The target was a Fis-type helix-turn-helix protein.

Target sequence: MILDKYDRILLDALLQNGRASFAQLAKLVNLSAPAVAERVAKLEASGVITGYEAKVDLSKVGLPIQCIIELRMGSHGNQQAYDDLWKIPELIQCHRVTGDPCVIMRAAVDSMPHLEDLINRIAQFGFSKTSIVLSTAVERSLPSGHLVPQGRQESTKERKPLKARADA

Starting antibody Fv, numbered sequentially along each chain: VH: QVQLQQSGAELVRPGTSVKVSCKASGYTFTSYNIQWIKQRPGQGLEWIGVINPNNGNIDYNANFKGKATLTADKSSSIVYMQLSSLTSDDSAVYFCARGSEGSYRAFAYWGQGTTLTVSS VL: DVVMTQTPLSLPVSLGDQASISCSSSQSLDDFIDLINLHWYLQKPGQSPKLLIYKVSRRASGVPDRFSGSGSGTYFTLKISRVEAEDLGVYFCSQASTQQITFGGGTKLEIK

Predicted complex (target, then binder):
Amino acid sequence: MILDKYDRILLDALLQNGRASFAQLAKLVNLSAPAVAERVAKLEASGVITGYEAKVDLSKVGLPIQCIIELRMGSHGNQQAYDDLWKIPELIQCHRVTGDPCVIMRAAVDSMPHLEDLINRIAQFGFSKTSIVLSTAVERSLPSGHLVPQGRQESTKERKPLKARADA
Amino acid sequence: QVQLQQSGAELVRPGTSVKVSCKASGYTFTSYNIQWIKQRPGQGLEWIGVINPNNGNIDYNANFKGKATLTADKSSSIVYMQLSSLTSDDSAVYFCARGSEGSYRAFAYWGQGTTLTVSS
Amino acid sequence: DVVMTQTPLSLPVSLGDQASISCSSSQSLDDFIDLINLHWYLQKPGQSPKLLIYKVSRRASGVPDRFSGSGSGTYFTLKISRVEAEDLGVYFCSQASTQQITFGGGTKLEIK
Repeated sequence: MILDKYDRILLDALLQNGRASFAQLAKLVNLSAPAVAERVAKLEASGVITGYEAKVDLSKVGLPIQCIIELRMGSHGNQQAYDDLWKIPELIQCHRVTGDPCVIMRAAVDSMPHLEDLINRIAQFGFSKTSIVLSTAVERSLPSGHLVPQGRQESTKERKPLKARADA
Repeated sequence: QVQLQQSGAELVRPGTSVKVSCKASGYTFTSYNIQWIKQRPGQGLEWIGVINPNNGNIDYNANFKGKATLTADKSSSIVYMQLSSLTSDDSAVYFCARGSEGSYRAFAYWGQGTTLTVSS
Repeated sequence: DVVMTQTPLSLPVSLGDQASISCSSSQSLDDFIDLINLHWYLQKPGQSPKLLIYKVSRRASGVPDRFSGSGSGTYFTLKISRVEAEDLGVYFCSQASTQQITFGGGTKLEIK
């Protein structure tokens, strides 16, 4: 499917608010609500939109600690080991990667003792290295400006080189 | 109750192979990795490698790749270590070990050791 | 590989003395989640090693509280507040903070 100007604007709007009504979207792109509904249905049917879900603040549901776990497994051809690893419930993202580690994972746990238990269970799969997430400065579904070009500050001025951000 | 029972002492000739066994009991065999450690007479300890007996994953010390081969038999709860192309440098006591419940890489349980002598 | 260096190589003591054994690593073993995999073992003559202390300071099951461990970074210490006859033997440190587990060369605790 090739995305036209309207498809890109609708997708960008839905990434900001997945509960946007067809009327709200229609106003945004200056098309009729039925025309927007048809376009969104095509985006869903083609698999460009794979689903909708709530975004959750993990700390408000009892999971204040996130970590990144790098795992190096000694035997790479063992699919059963990967299948068992994927079943670990604390893991919220798992990536098979190139390079020194075999897998990079993101996990969420409720306490430091819980984290120690998780790490001990992962150690049965190989050698792991764990980093605690101090903050998440950026979390986007797509690169900035990919759908709707802009956002580029018109200035070529350097930004404040001394500015310390509290949220980083 | 957790026990690791190793096979008996071996006297072998250079250039041959030997297979040492480690029979586990008193716990769920597939729930813990088995480590192997070498100790030459009057010397320190050297880690050989580790096997996951559930899925067969193995990790070796680089110094023992090609020298040691680890296998496991779930039905008998035995881990094996085969040493190949034996030389006098392979004469040592060999231990199997299992990690603690709180740290799988801190060895709380050890076999009694298997003495390997490679004849001069 | 991380090289583990123990001092002293031999530590003569009288029963009831305090003993202190040091272990240093060729690189930092620090982990920002405070899970340093530095362990201590005792091997008596003719026996397998026995786990005494794991993760720097945690006593293994059945280990008396006269044994304590401490340290961070590249320097770690095992202390025995009052040496008893059953404490004699060779002490080994081990690091498991890297993929390859490595051991110190040992410290022999023996009677003067």

All structures and outcomes here come from computational prediction, and none was measured in the lab.

The first mutant, VL I33P+R58K, was expected to reduce affinity. In the starting design, VL Ile33 in CDR-L1 packed against the target's strand residues Thr130 and Ile132, and VL Arg58 in CDR-L2 formed a salt bridge with the target's Glu116. The mutant could not be placed with confidence, so its contacts were unknown. Lysine keeps the positive charge, whereas proline shortens the hydrophobic side chain and constrains the backbone, making it the likelier but unproven cause.

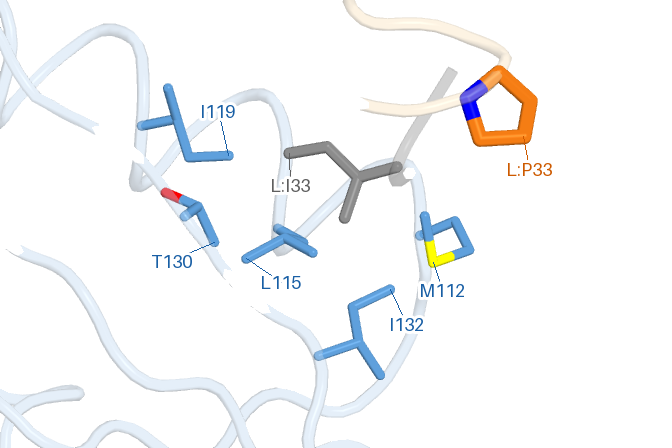
VL I33P, laid onto the earlier design's pose near target Met112, Thr130 and Ile132, with the old side chain gray, the new one orange and target residues blue. Only one of the repeated predictions is pictured each time, with dashes for its possible hydrogen bonds; the text follows the consensus of the predictions, so the two can differ.

VH N57L was expected to enhance affinity over the starting design. VH Asn57, in CDR-H2, had only grazed the target's Met73, Asn78, Ala81 and Phe125. Leucine packed against these and target Ser75, while nearby VH Asn55 gained contact with target Gln80. The partly nonpolar patch probably suited a hydrocarbon side chain better than an amide with no hydrogen-bond partner. This became the best design so far.

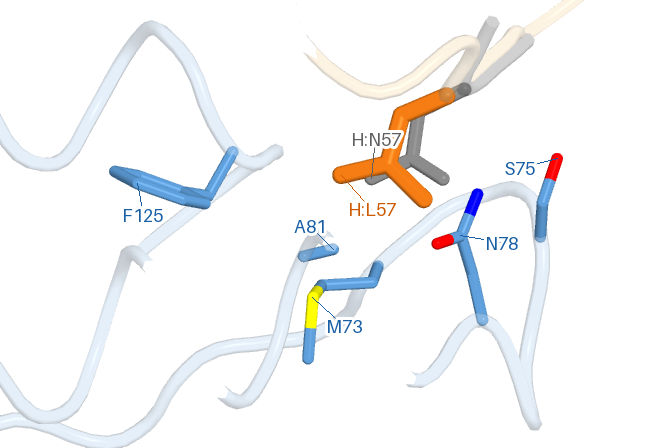
VH N57L with target Met73, Ser75, Asn78, Ala81 and Phe125.

For VH R105Y + VL F32L, expected affinity was about the same as for the best design so far. VH Arg105 in CDR-H3 had hardly reached target Phe127. Tyrosine packed on target Ala123 and Phe127 and hydrogen-bonded to the target backbone at Ala123 and Gly126. VH Trp47 and VL Ile101 also met that phenylalanine as VL Gln99 left it, and VH Tyr104 gained a hydrogen bond to target Gln124. VL position 32 stayed marginal, brushing target Thr130 with either side chain. The added contacts brought no net benefit, and neither substitution was kept.

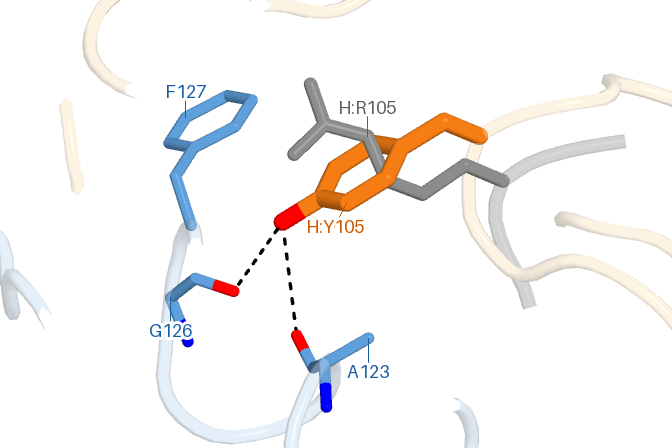
VH R105Y with target Ala123, Gly126 and Phe127.

A large reduction in affinity was expected from VL R58Q+S97N. No reliable binding pose emerged. Neutral glutamine could not replace the salt bridge from VL Arg58 to target Glu116, a plausible reason for the loss. However, VL Ser97 in CDR-L3 lay just within reach of target Phe127, and the larger asparagine may also have interfered.

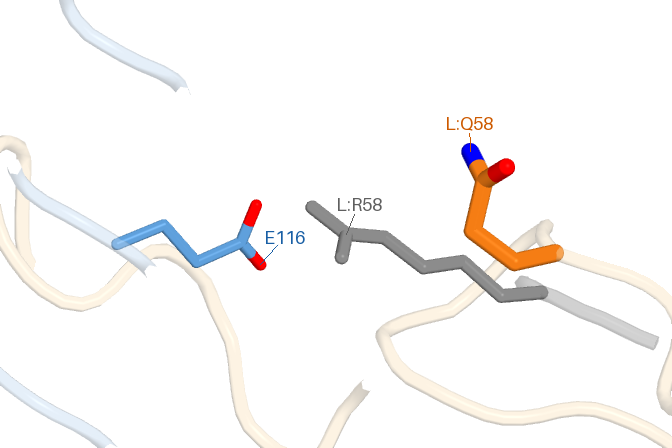
VL R58Q with target Glu116.

VH G102Q left expected affinity essentially unchanged. The CDR-H3 glycine had skimmed the target's Glu116 and Asn120, and glutamine skimmed only the latter. Elsewhere, VL Gln99 gained packing against target Arg72. The position seemed to have room for a longer side chain but little use for it, so glycine stayed.

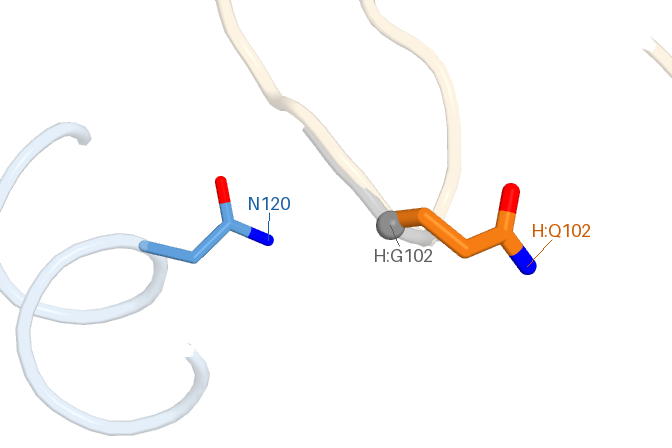
VH G102Q with target Asn120.

VL R58K+Q99R was expected to reduce affinity sharply. VL Lys58 preserved the salt bridge to target Glu116, and VL Leu35 gained packing on target Ile119. In CDR-L3, VL Gln99 had hydrogen-bonded to target Arg72 and packed on target Phe127. Arginine kept the packing but replaced the hydrogen bond with a close approach of like charges. Repulsion was the most natural explanation, although the lysine was never tested alone.

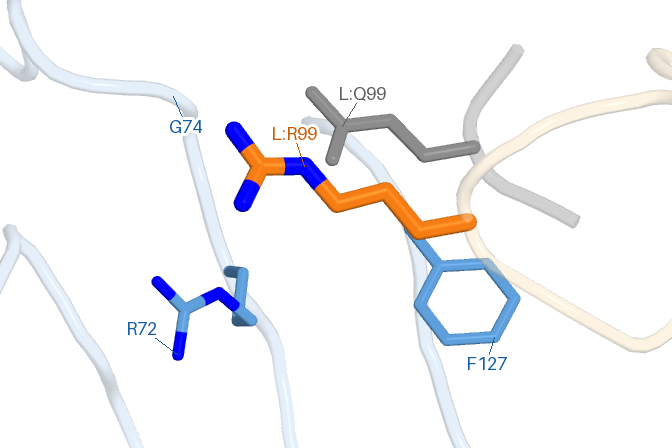
VL Q99R with target Arg72, Gly74 and Phe127.

With VL K55R, no real change in affinity was expected. Like the lysine before it, this CDR-L2 arginine formed a salt bridge with target Glu116, and it also packed on that residue and hydrogen-bonded to target Asn120. Meanwhile, the backbones of VH Glu101 and Tyr104 lost their hydrogen bonds to that asparagine, and the backbone of VH Gly102 gained one. The changes may have offset one another, and lysine was retained.

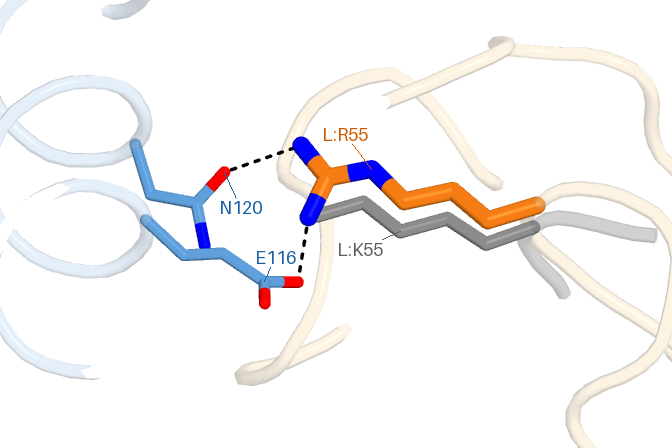
VL K55R with target Glu116 and Asn120.

VH S103Q was expected to reduce affinity substantially. The CDR-H3 serine had made only glancing contact with target Asn120, and glutamine did little more, brushing target Glu116 as well. The backbone hydrogen bond from VH Glu101 to target Asn120 disappeared, as did the packing of VL Ile33 on target Thr130. The extra bulk may have shifted the loop, though these losses did not fully explain so large a drop.

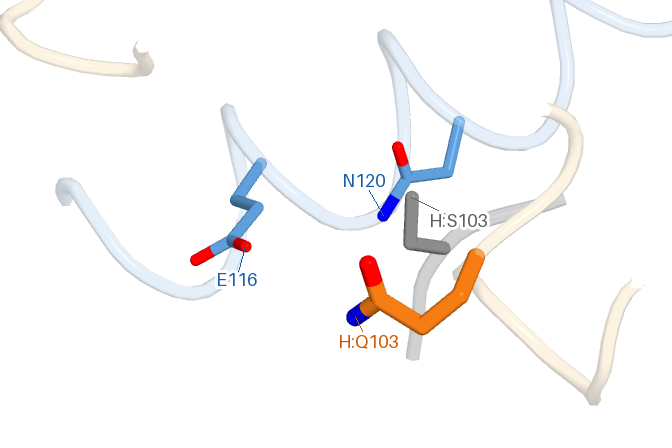
VH S103Q with target Glu116 and Asn120.

For VH E101S, the expectation was a steep reduction in affinity. VH Glu101 had hydrogen-bonded to target Asn120 through its backbone, which serine could in principle also do, yet the mutant had no dependable pose. The contacts did not account for this. The glutamate side chain may have helped shape CDR-H3.

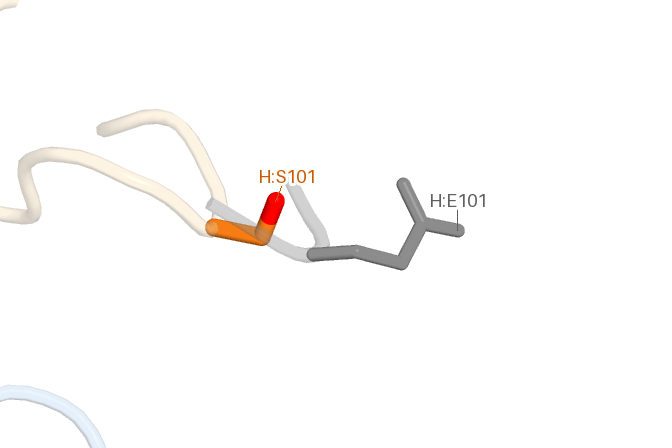
VH E101S, with no target residue close enough to be drawn.

VH L57I+Y104T was expected to leave affinity roughly where it was. VH Ile57 kept most of the leucine's packing but lost target Phe125. In CDR-H3, VH Tyr104 had packed on target Asn120 and Gln124. Threonine kept the backbone hydrogen bond to target Asn120, added hydrogen bonds to its side chain and backbone, and packed on target Ala123 instead. VL Gln99 lost its hydrogen bond to target Arg72. Gains and losses may have balanced, and the pair was not carried forward.

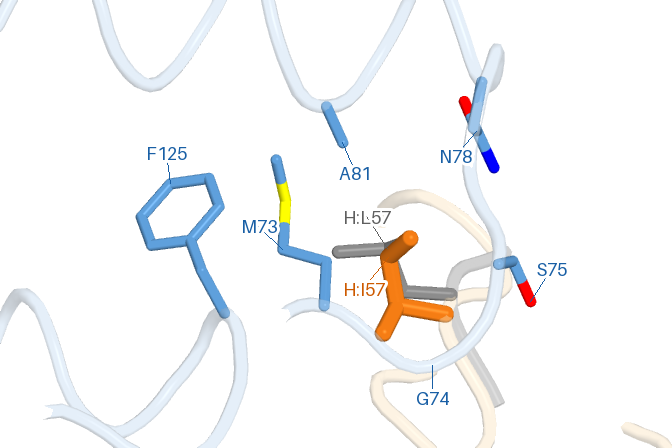
VH L57I with target Met73, Ser75, Asn78, Ala81 and Phe125.

Reduced affinity was expected for VH L57W+Y104G. VH Trp57 hydrogen-bonded to the backbone of target Met73 and packed on target Met73, Phe125 and Gly126, giving up the leucine's contacts with target Ser75, Asn78 and Ala81. VH Gly104 had no lasting contact with the target. Also gone were the backbone hydrogen bonds from VH Ser31 to target Gln124 and VH Glu101 to target Asn120, and the packing of VH Asp59 on target Gly74. Removing the tyrosine side chain may have loosened CDR-H3, but this mutant could not separate the substitutions.

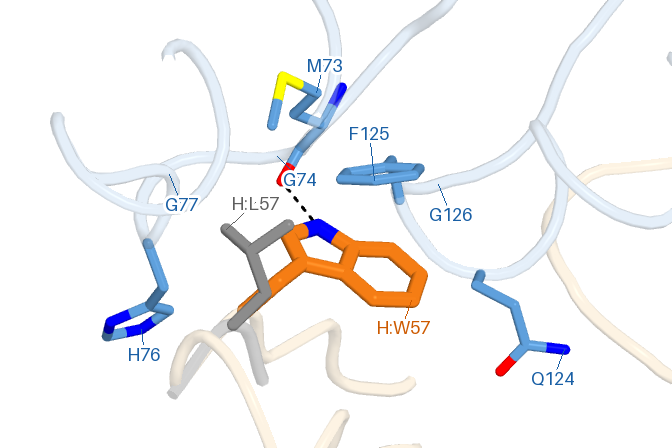
VH L57W, from the mutant with VH Y104G, beside target Met73, Phe125 and Gly126.

VH L57W+R105F was expected to enhance affinity. Replacing leucine, VH Trp57 again hydrogen-bonded to the backbone of target Met73, and it packed on target Met73, Gln124, Phe125 and Gly126. VH Phe105 packed on target Ala123 and Phe127, where arginine had made scant contact. Framework VH Trp47 and CDR-L3 VL Ile101 joined it around that target phenylalanine, VL Gln99 withdrew, and VL Ile33 reached target Met112.

Aromatic rings plausibly suited both patches, but neither substitution could take sole credit, especially as tyrosine at VH 105 had packed similarly without a net gain. The result did suggest that glycine had been the liability in the previous mutant. This pair was kept, giving a new best design so far.

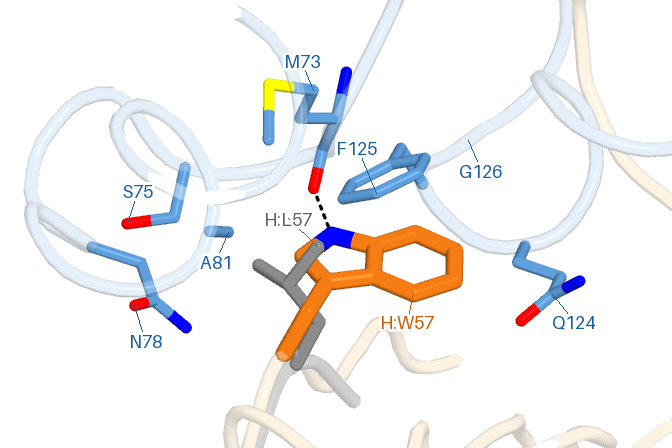
VH L57W, from the mutant with VH R105F, beside target Met73, Gln124, Phe125 and Gly126.

On that background, enhanced affinity was expected from VH Y104Q. Tyrosine had packed on target Asn120 and Gln124 and hydrogen-bonded to the latter. Glutamine gave up target Gln124, kept the packing and backbone hydrogen bond at target Asn120, and added packing on target Ala123. A slimmer polar side chain may have fitted this helix better, consistent with threonine being tolerated earlier, although the contacts alone did not make the gain obvious. The mutant became the best design so far.

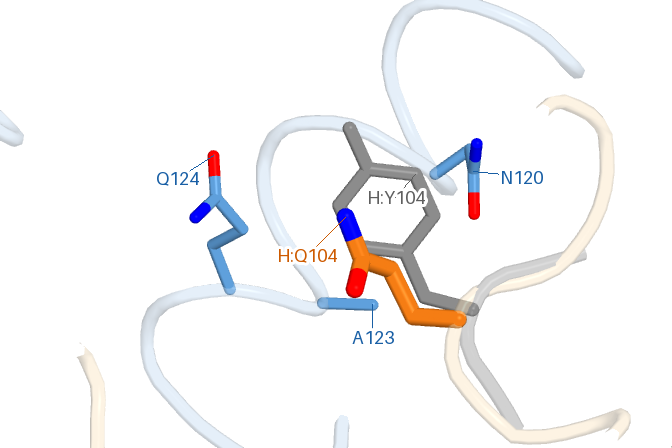
VH Y104Q with target Asn120, Ala123 and Gln124.

VL S97G made no appreciable difference to expected affinity. In this background the serine had no persistent target contact, and glycine only brushed target Phe127, while neighboring VL Thr98 gained packing on target Lys129. The position appeared peripheral, and serine was kept.

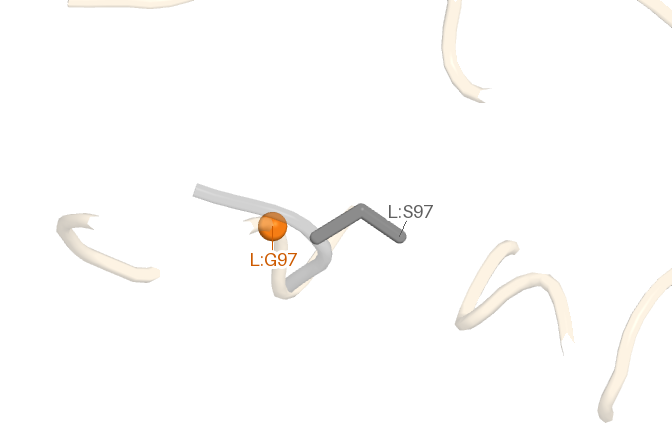
VL S97G, with no target residue close enough to be drawn.

The best design overall carried VH N57W+Y104Q+R105F, with VL unchanged. Its interface was predicted with confidence, and it was expected to enhance affinity greatly over the start.

Final sequence: VH: QVQLQQSGAELVRPGTSVKVSCKASGYTFTSYNIQWIKQRPGQGLEWIGVINPNNGWIDYNANFKGKATLTADKSSSIVYMQLSSLTSDDSAVYFCARGSEGSQFAFAYWGQGTTLTVSS VL: DVVMTQTPLSLPVSLGDQASISCSSSQSLDDFIDLINLHWYLQKPGQSPKLLIYKVSRRASGVPDRFSGSGSGTYFTLKISRVEAEDLGVYFCSQASTQQITFGGGTKLEIK

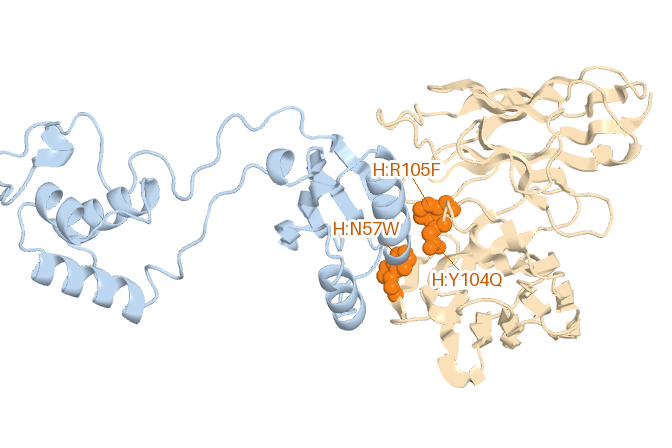
The final complex, with the target pale blue, the binder pale orange and the side chains at VH 57, 104 and 105 as orange spheres.

For this target, the predictions favored a large hydrophobic side chain at VH 57 against target Met73 and Phe125, with tryptophan also supplying a hydrogen bond. They favored phenylalanine at VH 105 alongside that tryptophan, enclosing target Phe127 with VH Trp47 and VL Ile101, and glutamine at VH 104 against target Asn120 and Ala123. Positive charges at VL 55 and 58 paired with target Glu116, and hydrophobic VL Ile33 covered target Thr130 and Ile132. Polar contacts completed the interface: VH Asn33 and Asn52 held the backbone of target Gln124, while VH Asn54, Asn55 and Gly56 engaged target Asp84 and Asn78.

The predictions argued most directly against lengthening VH Ser103 to glutamine or trimming VH Glu101 to serine. Less certainly, because each came paired with another substitution, they disfavored a positive charge at VL 99 beside target Arg72, loss of the charge at VL 58, proline at VL 33 and glycine at VH 104.